# Side-chain swaps in a minibinder against a Pseudomonas N-acetyltransferase

The target is an N-acetyltransferase from Pseudomonas.

Target sequence: MPIDPAALAISDEWERCPYPWRAVPEWKLKDPKGLDLALWHAQELCGLCYATPRRSRLRIKIILLEGQPTGTHPLKGLVAPLMLMAVRVYAQLLRCKVIQIERPEPGVVNYYQALGFEFDTAGCLVISADRF

Starting binder: DRKEEFVRYFMELIKSVVKVFRKQTGRDLTNFDDLAAILFRENKDPNRIMFKKAMKLIEKGDFPY

Predicted complex (target, then binder):
């Protein structure tokens, strides 16, 4: 599902960071290749992701990825794996080489590394988008 | 259980990915072979490897979201 006004309204109630999701409509106007994903279980919003390819076409950057902050939502533990694999498919379709997370939250770094992400020399987490 | 749930939601997300790609390129990915080639080509495919790693972490319940 795209990030629609209903998803944006629900994201306002998430405690992590005020209003980063409200910028997504404006970012998409500037970059139509931006990928906005909302993950719903029935009528409950479980996760949001926004990723955009860089102009070099060498990498796709995950700008925002957030799961519902409650510990009991129906898709807990699935949000980041689902979003990361969906972004990887998009990167492959666009022939990007790398998926990048610039400012990974410290609490989830080990999980990303277990999925195959590694730090680059600039301190970003990256994984190859290529098949090899 | 969680594997079937993951695959179901993954395919829903892929529908959204395909829609964005169609808008940007004018190309149609209705050919299932193209989509299958990207997602589940072979046992050593990096997408299947990442899927297997994800399922192990999900089954342990370690990821915060």
């Amino acid at each position: 599902m795209p990030i629609d006004p209903a998803a944006l309204a629900i994201s306002d109630e998430w405690e992590r960071c005020p209003y980063p999701w409200r910028a997504v409509p404006e970012w998409k106007l500037k970059d139509p290749k931006g990928l906005d994903l909302a993950l719903w279980h029935a009528q409950e919003l479980c996760g949001l992701c926004y990723a955009t390819p860089r102009r070099s076409r060498l990498r796709i950057k995950i700008i925002l990825l957030e799961g519902q902050p409650t510990g009991t939502h129906p898709l807990k533990g699935l949000v980041a794996p689902l979003m990361l694999m969906a972004v990887r498919v998009y990167a492959q379709l666009l022939r990007c080489k790398v998926i990048q997370i610039e400012r990974p939250e410290p609490g989830v770094v080990n999980y990303y590394q277990a999925l195959g992400f590694e730090f680059d020399t600039a301190g970003c987490l990256v994984i190859s988008a290529d098949r090899f | 259980d969680r594997k079937e749930e993951f695959v179901r939601y993954f395919m829903e997300l892929i529908k959204s990915v395909v829609k964005v790609f169609r808008k940007q390129t004018g190309r149609d990915l209705t050919n299932f072979d193209d989509l299958a080639a990207i997602l589940f080509r072979e046992n050593k495919d990096p997408n299947r490897i990442m899927f297997k790693k994800a399922m192990k972490l999900i089954e342990k319940g370690d990821f915060p979201y």

All structures and binding changes described here come from computer predictions, and none is a laboratory measurement.

## Step 1: F21W

Phe21, in the binder's first helix, rests against the target's Leu93 and Leu94. Swapping it for tryptophan is predicted to be harmless, with no gain, so the starting design remains the running best. The larger ring keeps Leu93, trades Leu94 for Tyr90 and hydrogen-bonds to the Leu93 backbone. These changes may simply offset one another.

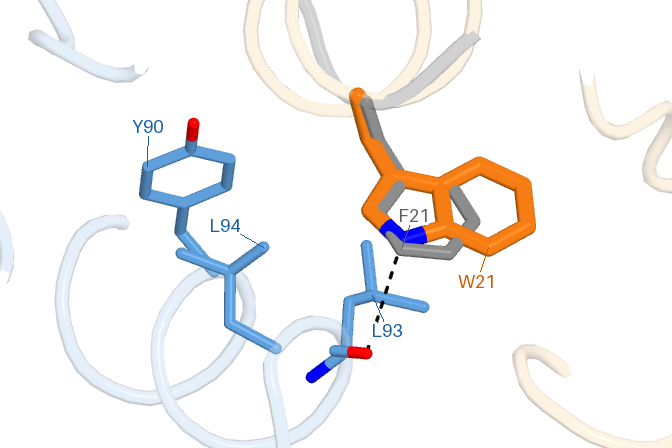
F21W beside target Tyr90, Leu93 and Leu94, with the old side chain gray, the new one orange and target residues blue. Throughout, dashed lines are the polar contacts of just the one model drawn; only those that persist from model to model count as bonds in the text.

## Step 2: N47Y

Asn47, in the binder's second helix, hydrogen-bonds to the target's Gln92. Tyrosine here is predicted to boost binding and enters the running best.

The new ring gives up that bond and only grazes target Met85, which hardly explains the gain. The benefit may come from a resettling of the binder: its Phe6, Tyr9 and Met50 gain packing against target Leu78, His41 and Pro81, respectively, while its Arg2 and Glu5 lose contacts.

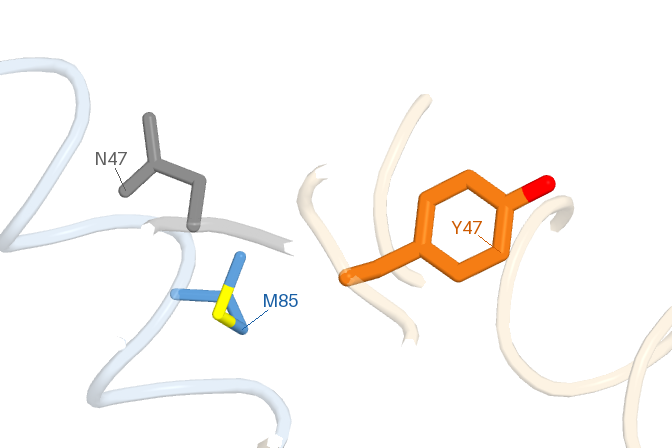
N47Y near target Met85, with the old binder overlaid on the new pose.

## Step 3: L39M

The binder's Leu39, in the second helix, touches the target's Val89. Methionine is expected neither to help nor to hurt, and leucine stays. The new side chain reaches the same valine, suggesting that either hydrophobic residue can cover it.

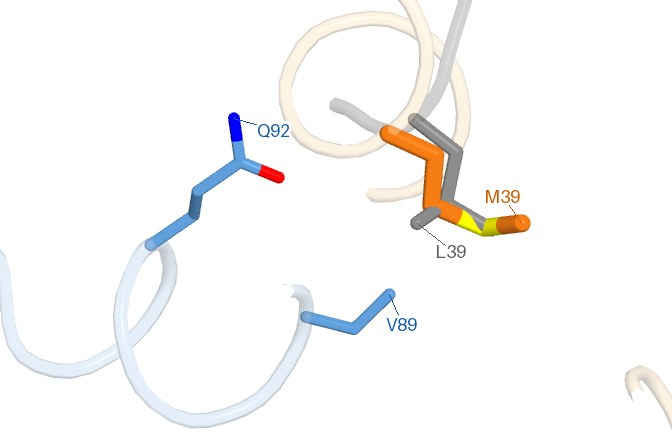
L39M with target Val89 and Gln92.

## Step 4: L57Y

Late in the second helix, binder Leu57 lies against target Tyr111, Ala114 and Leu115. A swap to tyrosine is computed to be strongly unfavorable and is dropped. The ring retains Tyr111 and Ala114 but loses Leu115, and binder Lys53 loses its hydrogen bond to that leucine's backbone. A long, flat ring probably fits this hydrophobic patch less well than a compact, branched side chain.

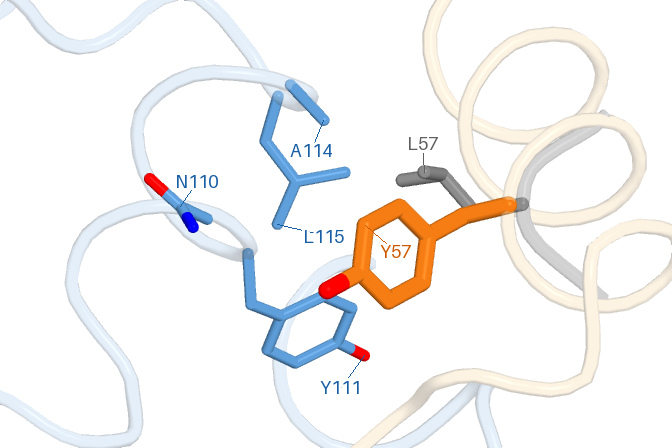
L57Y among target Asn110, Tyr111, Ala114 and Leu115.

## Step 5: Y47M

The binder's Tyr47 makes only glancing contact with target Met85. Replacing it with methionine is predicted to be helpful, and Met47 is carried forward.

Methionine also just brushes Met85, but neighboring binder Pro46 now meets target Arg88. Both replacements for the original asparagine are less polar than it is, and the more flexible one may let this part of the helix settle best. The direct contacts offer little explanation.

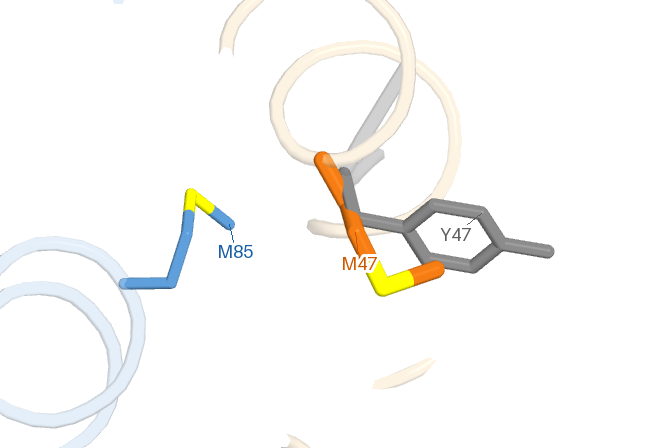
Y47M next to target Met85.

## Step 6: K53N

Lys53, in the binder's second helix, lies along target Leu115 and hydrogen-bonds to its backbone. Asparagine is predicted to diminish binding sharply, so the lysine is kept.

Asn53 still touches Leu115 but bonds to the Ala114 backbone instead. Binder Phe6, Met50 and Leu57 lose their respective contacts with target Leu78, Pro81 and Tyr111. The shorter side chain may be able to find a partner only with a shift that costs packing elsewhere.

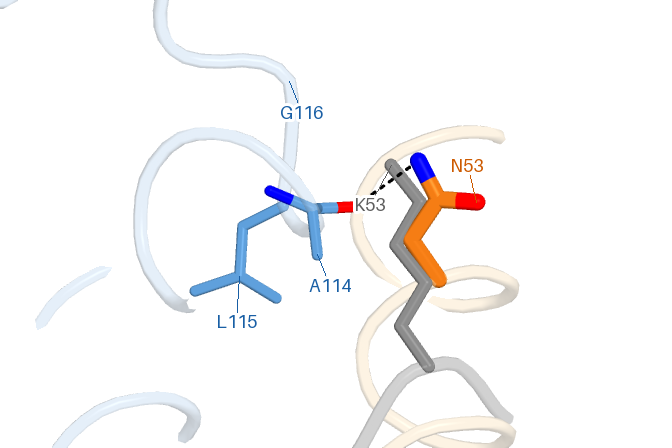
K53N beside target Ala114, Leu115 and Gly116.

## Step 7: A54L

The binder's Ala54, also in the second helix, sits against target Pro81. Leucine in its place is expected to hurt badly and is not adopted.

Leu54 touches more of the target, adding Met85 and Leu115. However, binder Phe6, Pro46 and Met50 come away from target Leu78, Arg88 and Pro81. The extra bulk probably acts as a wedge where the two proteins already fit closely.

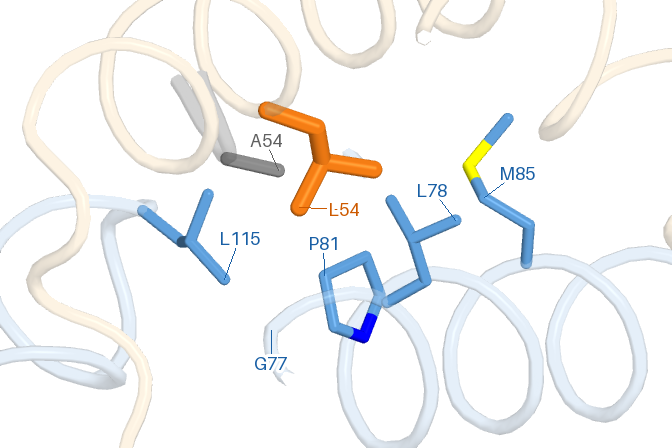
A54L surrounded by target Gly77, Leu78, Pro81, Met85 and Leu115.

## Step 8: Y65I

Tyr65 ends the binder's terminal loop. It contacts target Leu65, Gly67 and Val79, hydrogen-bonds to Tyr112 and makes a backbone-to-backbone bond with Gly77. Isoleucine is computed to be highly unfavorable, leaving the running best unchanged.

Ile65 exchanges all of this for packing and a backbone bond with target Ala80. With neither the ring's reach nor a hydroxyl, it apparently cannot anchor the tail in the same way.

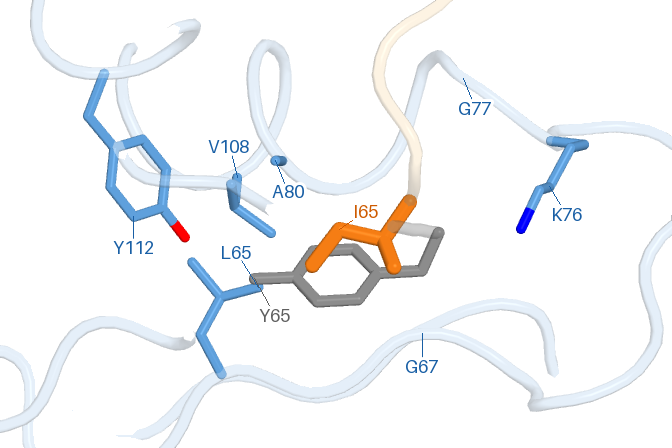
Y65I with target Leu65, Gly67, Lys76, Gly77, Ala80, Val108 and Tyr112.

## Step 9: F32Y

Phe32, early in the binder's second helix, has no consistent contact with the target. The swap to tyrosine is predicted to be harmful and is set aside. Tyr32 likewise stays clear of the target, while binder Pro46 gains contact with target Phe132. These contacts do not explain the loss, though the added hydroxyl might disturb the binder's own packing.

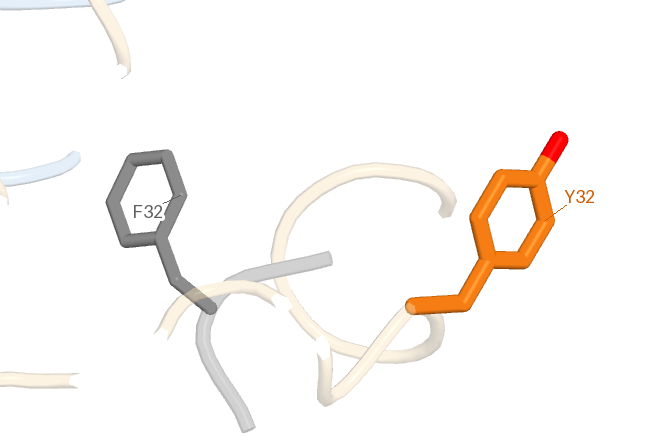
F32Y, with the old binder overlaid on the new pose and no target residue near enough to draw.

## Step 10: L57W

Binder Leu57 still touches target Tyr111, Ala114 and Leu115. Tryptophan here is predicted to diminish binding greatly, and leucine is retained.

Trp57 picks up target Asn110 but, like tyrosine, loses Leu115. Binder Tyr65 also loses its bond to target Tyr112, and a new salt bridge between binder Arg41 and target Asp130 does not compensate. Both rings point to a site that prefers leucine's size and shape.

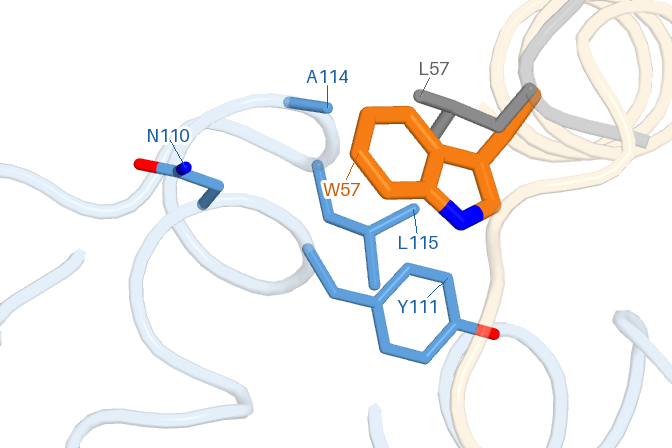
L57W beside target Asn110, Tyr111, Ala114 and Leu115.

## Step 11: F6L

In the binder's first helix, Phe6 spans target Leu78, Pro81 and Leu82. Leucine is expected to hurt, so phenylalanine stays. Leu6 reaches only Leu78, which suggests that hydrophobicity alone is insufficient and that this patch needs the breadth of a ring.

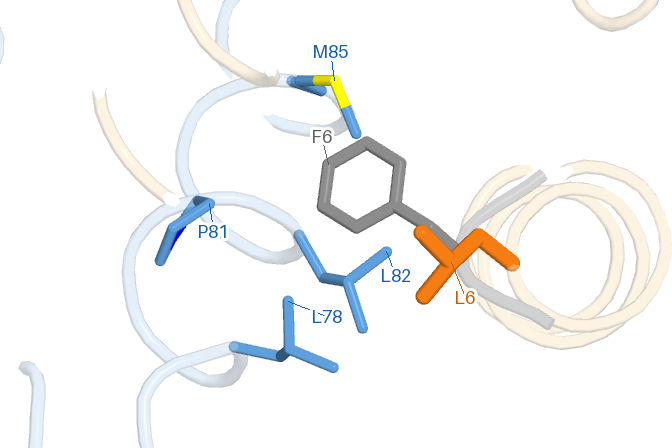
F6L facing target Leu78, Pro81, Leu82 and Met85.

## Step 12: D62K

Asp62, in the binder's terminal loop, lightly touches target Tyr111. Reversing its charge with lysine is computed to be very unfavorable, and the swap is discarded.

Lys62 lies against Tyr111 and hydrogen-bonds to it through its own backbone. Meanwhile, binder Phe6, Met50 and Lys53 lose their packing or bonding with target Leu78, Pro81 and Leu115, respectively. The loop's closer contact seems to come at the helices' expense, although the role of charge is unclear.

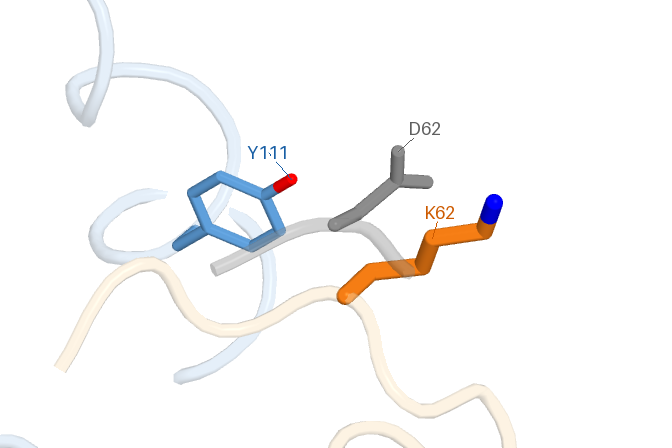
D62K next to target Tyr111.

## Step 13: L35W

The binder's Leu35, in the second helix, makes no lasting contact with the target. Tryptophan is predicted to boost binding and joins Met47 in the running best.

Trp35 only skims target Leu93, so its effect is probably indirect. Binder Gln24 switches its hydrogen bond from the target's Pro32 backbone to Tyr90. Binder Glu5 and Met50 gain target Leu75 and Leu84, while binder Leu13 and Ile14 lose target Met83 and Val89. The large ring may adjust how the helices sit together on the target.

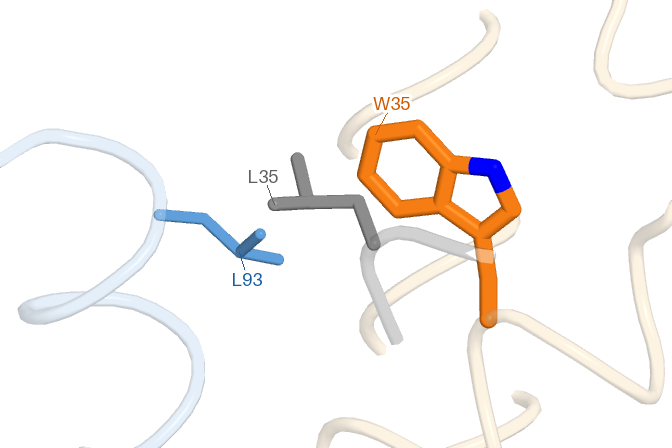
L35W near target Leu93, with the old binder overlaid on the new pose.

## Step 14: Y65I

In the design carrying Trp35, binder Tyr65 keeps its earlier contacts and also has a backbone hydrogen bond to target His73. Isoleucine is again predicted to be very harmful, and tyrosine remains.

Ile65 touches target Gly67, Ala80 and Val108 and bonds to the Ala80 backbone, but loses the bonds to His73, Gly77 and Tyr112. The same result in two backgrounds strengthens the inference that tyrosine anchors the tail.

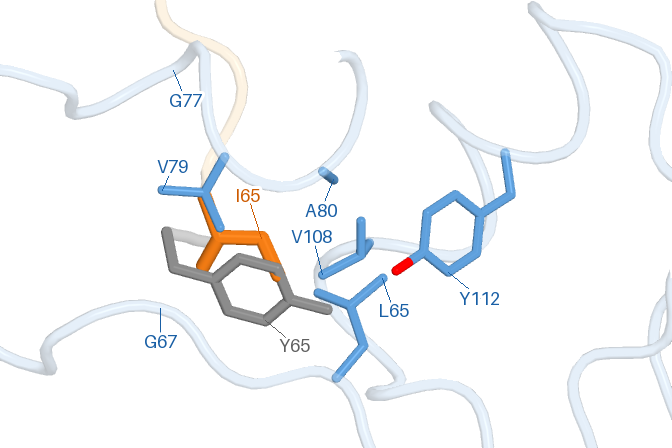
Y65I with target Leu65, Gly67, Gly77, Val79, Ala80, Val108 and Tyr112.

## Step 15: P64L

Pro64, in the binder's terminal loop, rests on target Val108 and Tyr111. Leucine is computed to be neutral and is not carried forward. It covers the same residues, so proline's rigidity seems dispensable. Binder Lys53 loses its bond to the target Leu115 backbone, suggesting that this bond alone is not decisive.

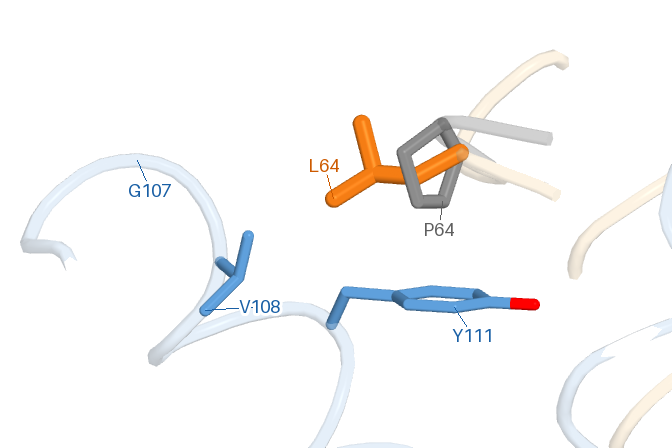
P64L beside target Gly107, Val108 and Tyr111.

## Step 16: F21Y

Binder Phe21 now contacts target Tyr90, Leu93 and Leu94. Tyrosine is expected to make little difference, and the running best stands. Its contacts match those of phenylalanine. Together with the tryptophan result, this suggests that the site accepts various aromatic rings and gains little from an added polar group.

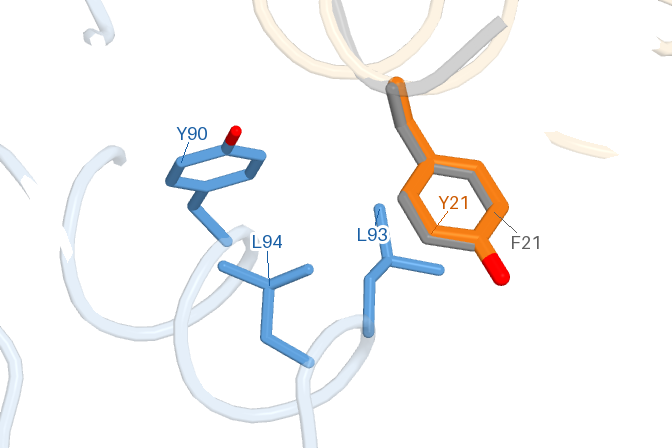
F21Y against target Tyr90, Leu93 and Leu94.

## Step 17: P46A

Pro46, in the binder's second helix, touches target Arg88. The swap to alanine is predicted to be harmless but no improvement, so proline is kept. Ala46 preserves the contact, for which a small side chain appears sufficient.

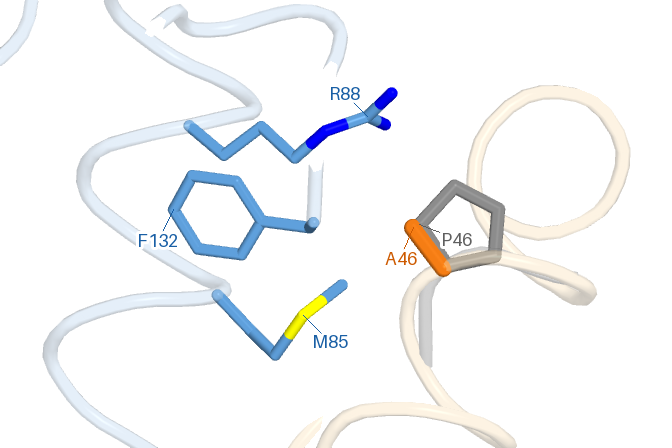
P46A with target Met85, Arg88 and Phe132.

## The resulting design: L35W+N47M

The best design overall differs from the start by L35W+N47M, with position 47 passing through tyrosine on the way. It is predicted to bind far better than the starting binder, and its interface is modelled with confidence.

Final binder: DRKEEFVRYFMELIKSVVKVFRKQTGRDLTNFDDWAAILFRENKDPMRIMFKKAMKLIEKGDFPY

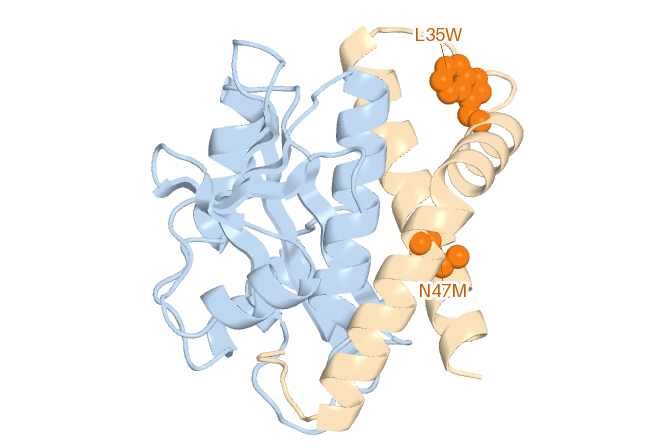
The whole final complex, with the target pale blue, the binder pale orange and the side chains changed by L35W+N47M as orange spheres.

## What this target wants from a binder

The predictions favor broad hydrophobic coverage of the target's helical surface from Leu78 to Leu94. The binder's first helix supplies much of it through Phe6, Tyr9, Phe10, Leu13, Val17 and Phe21. Position 6 does better with a ring than with leucine, while position 21 accepts phenylalanine, tyrosine or tryptophan.

In the second helix, where Met50 covers target Pro81, Leu84 and Met85, fit appears to matter more than bulk. The models favor a small alanine at 54 against target Pro81, a long lysine at 53 reaching Leu115, and leucine at 57 between Tyr111, Ala114 and Leu115. In the tail, they favor Tyr65, with its ring and its hydrogen bond to target Tyr112. Binder positions 39, 46 and 64 tolerate the nonpolar alternatives tried.

The predicted gains come from the margins of the interface, with tryptophan at 35 and methionine at 47, and probably work by changing how the binder sits. The predictions argue against extra bulk at 54, aromatic rings at 57, asparagine at 53, lysine at 62, isoleucine at 65 and tyrosine at 32. A swap that adds contacts of its own can still lower predicted binding when established packing is lost elsewhere.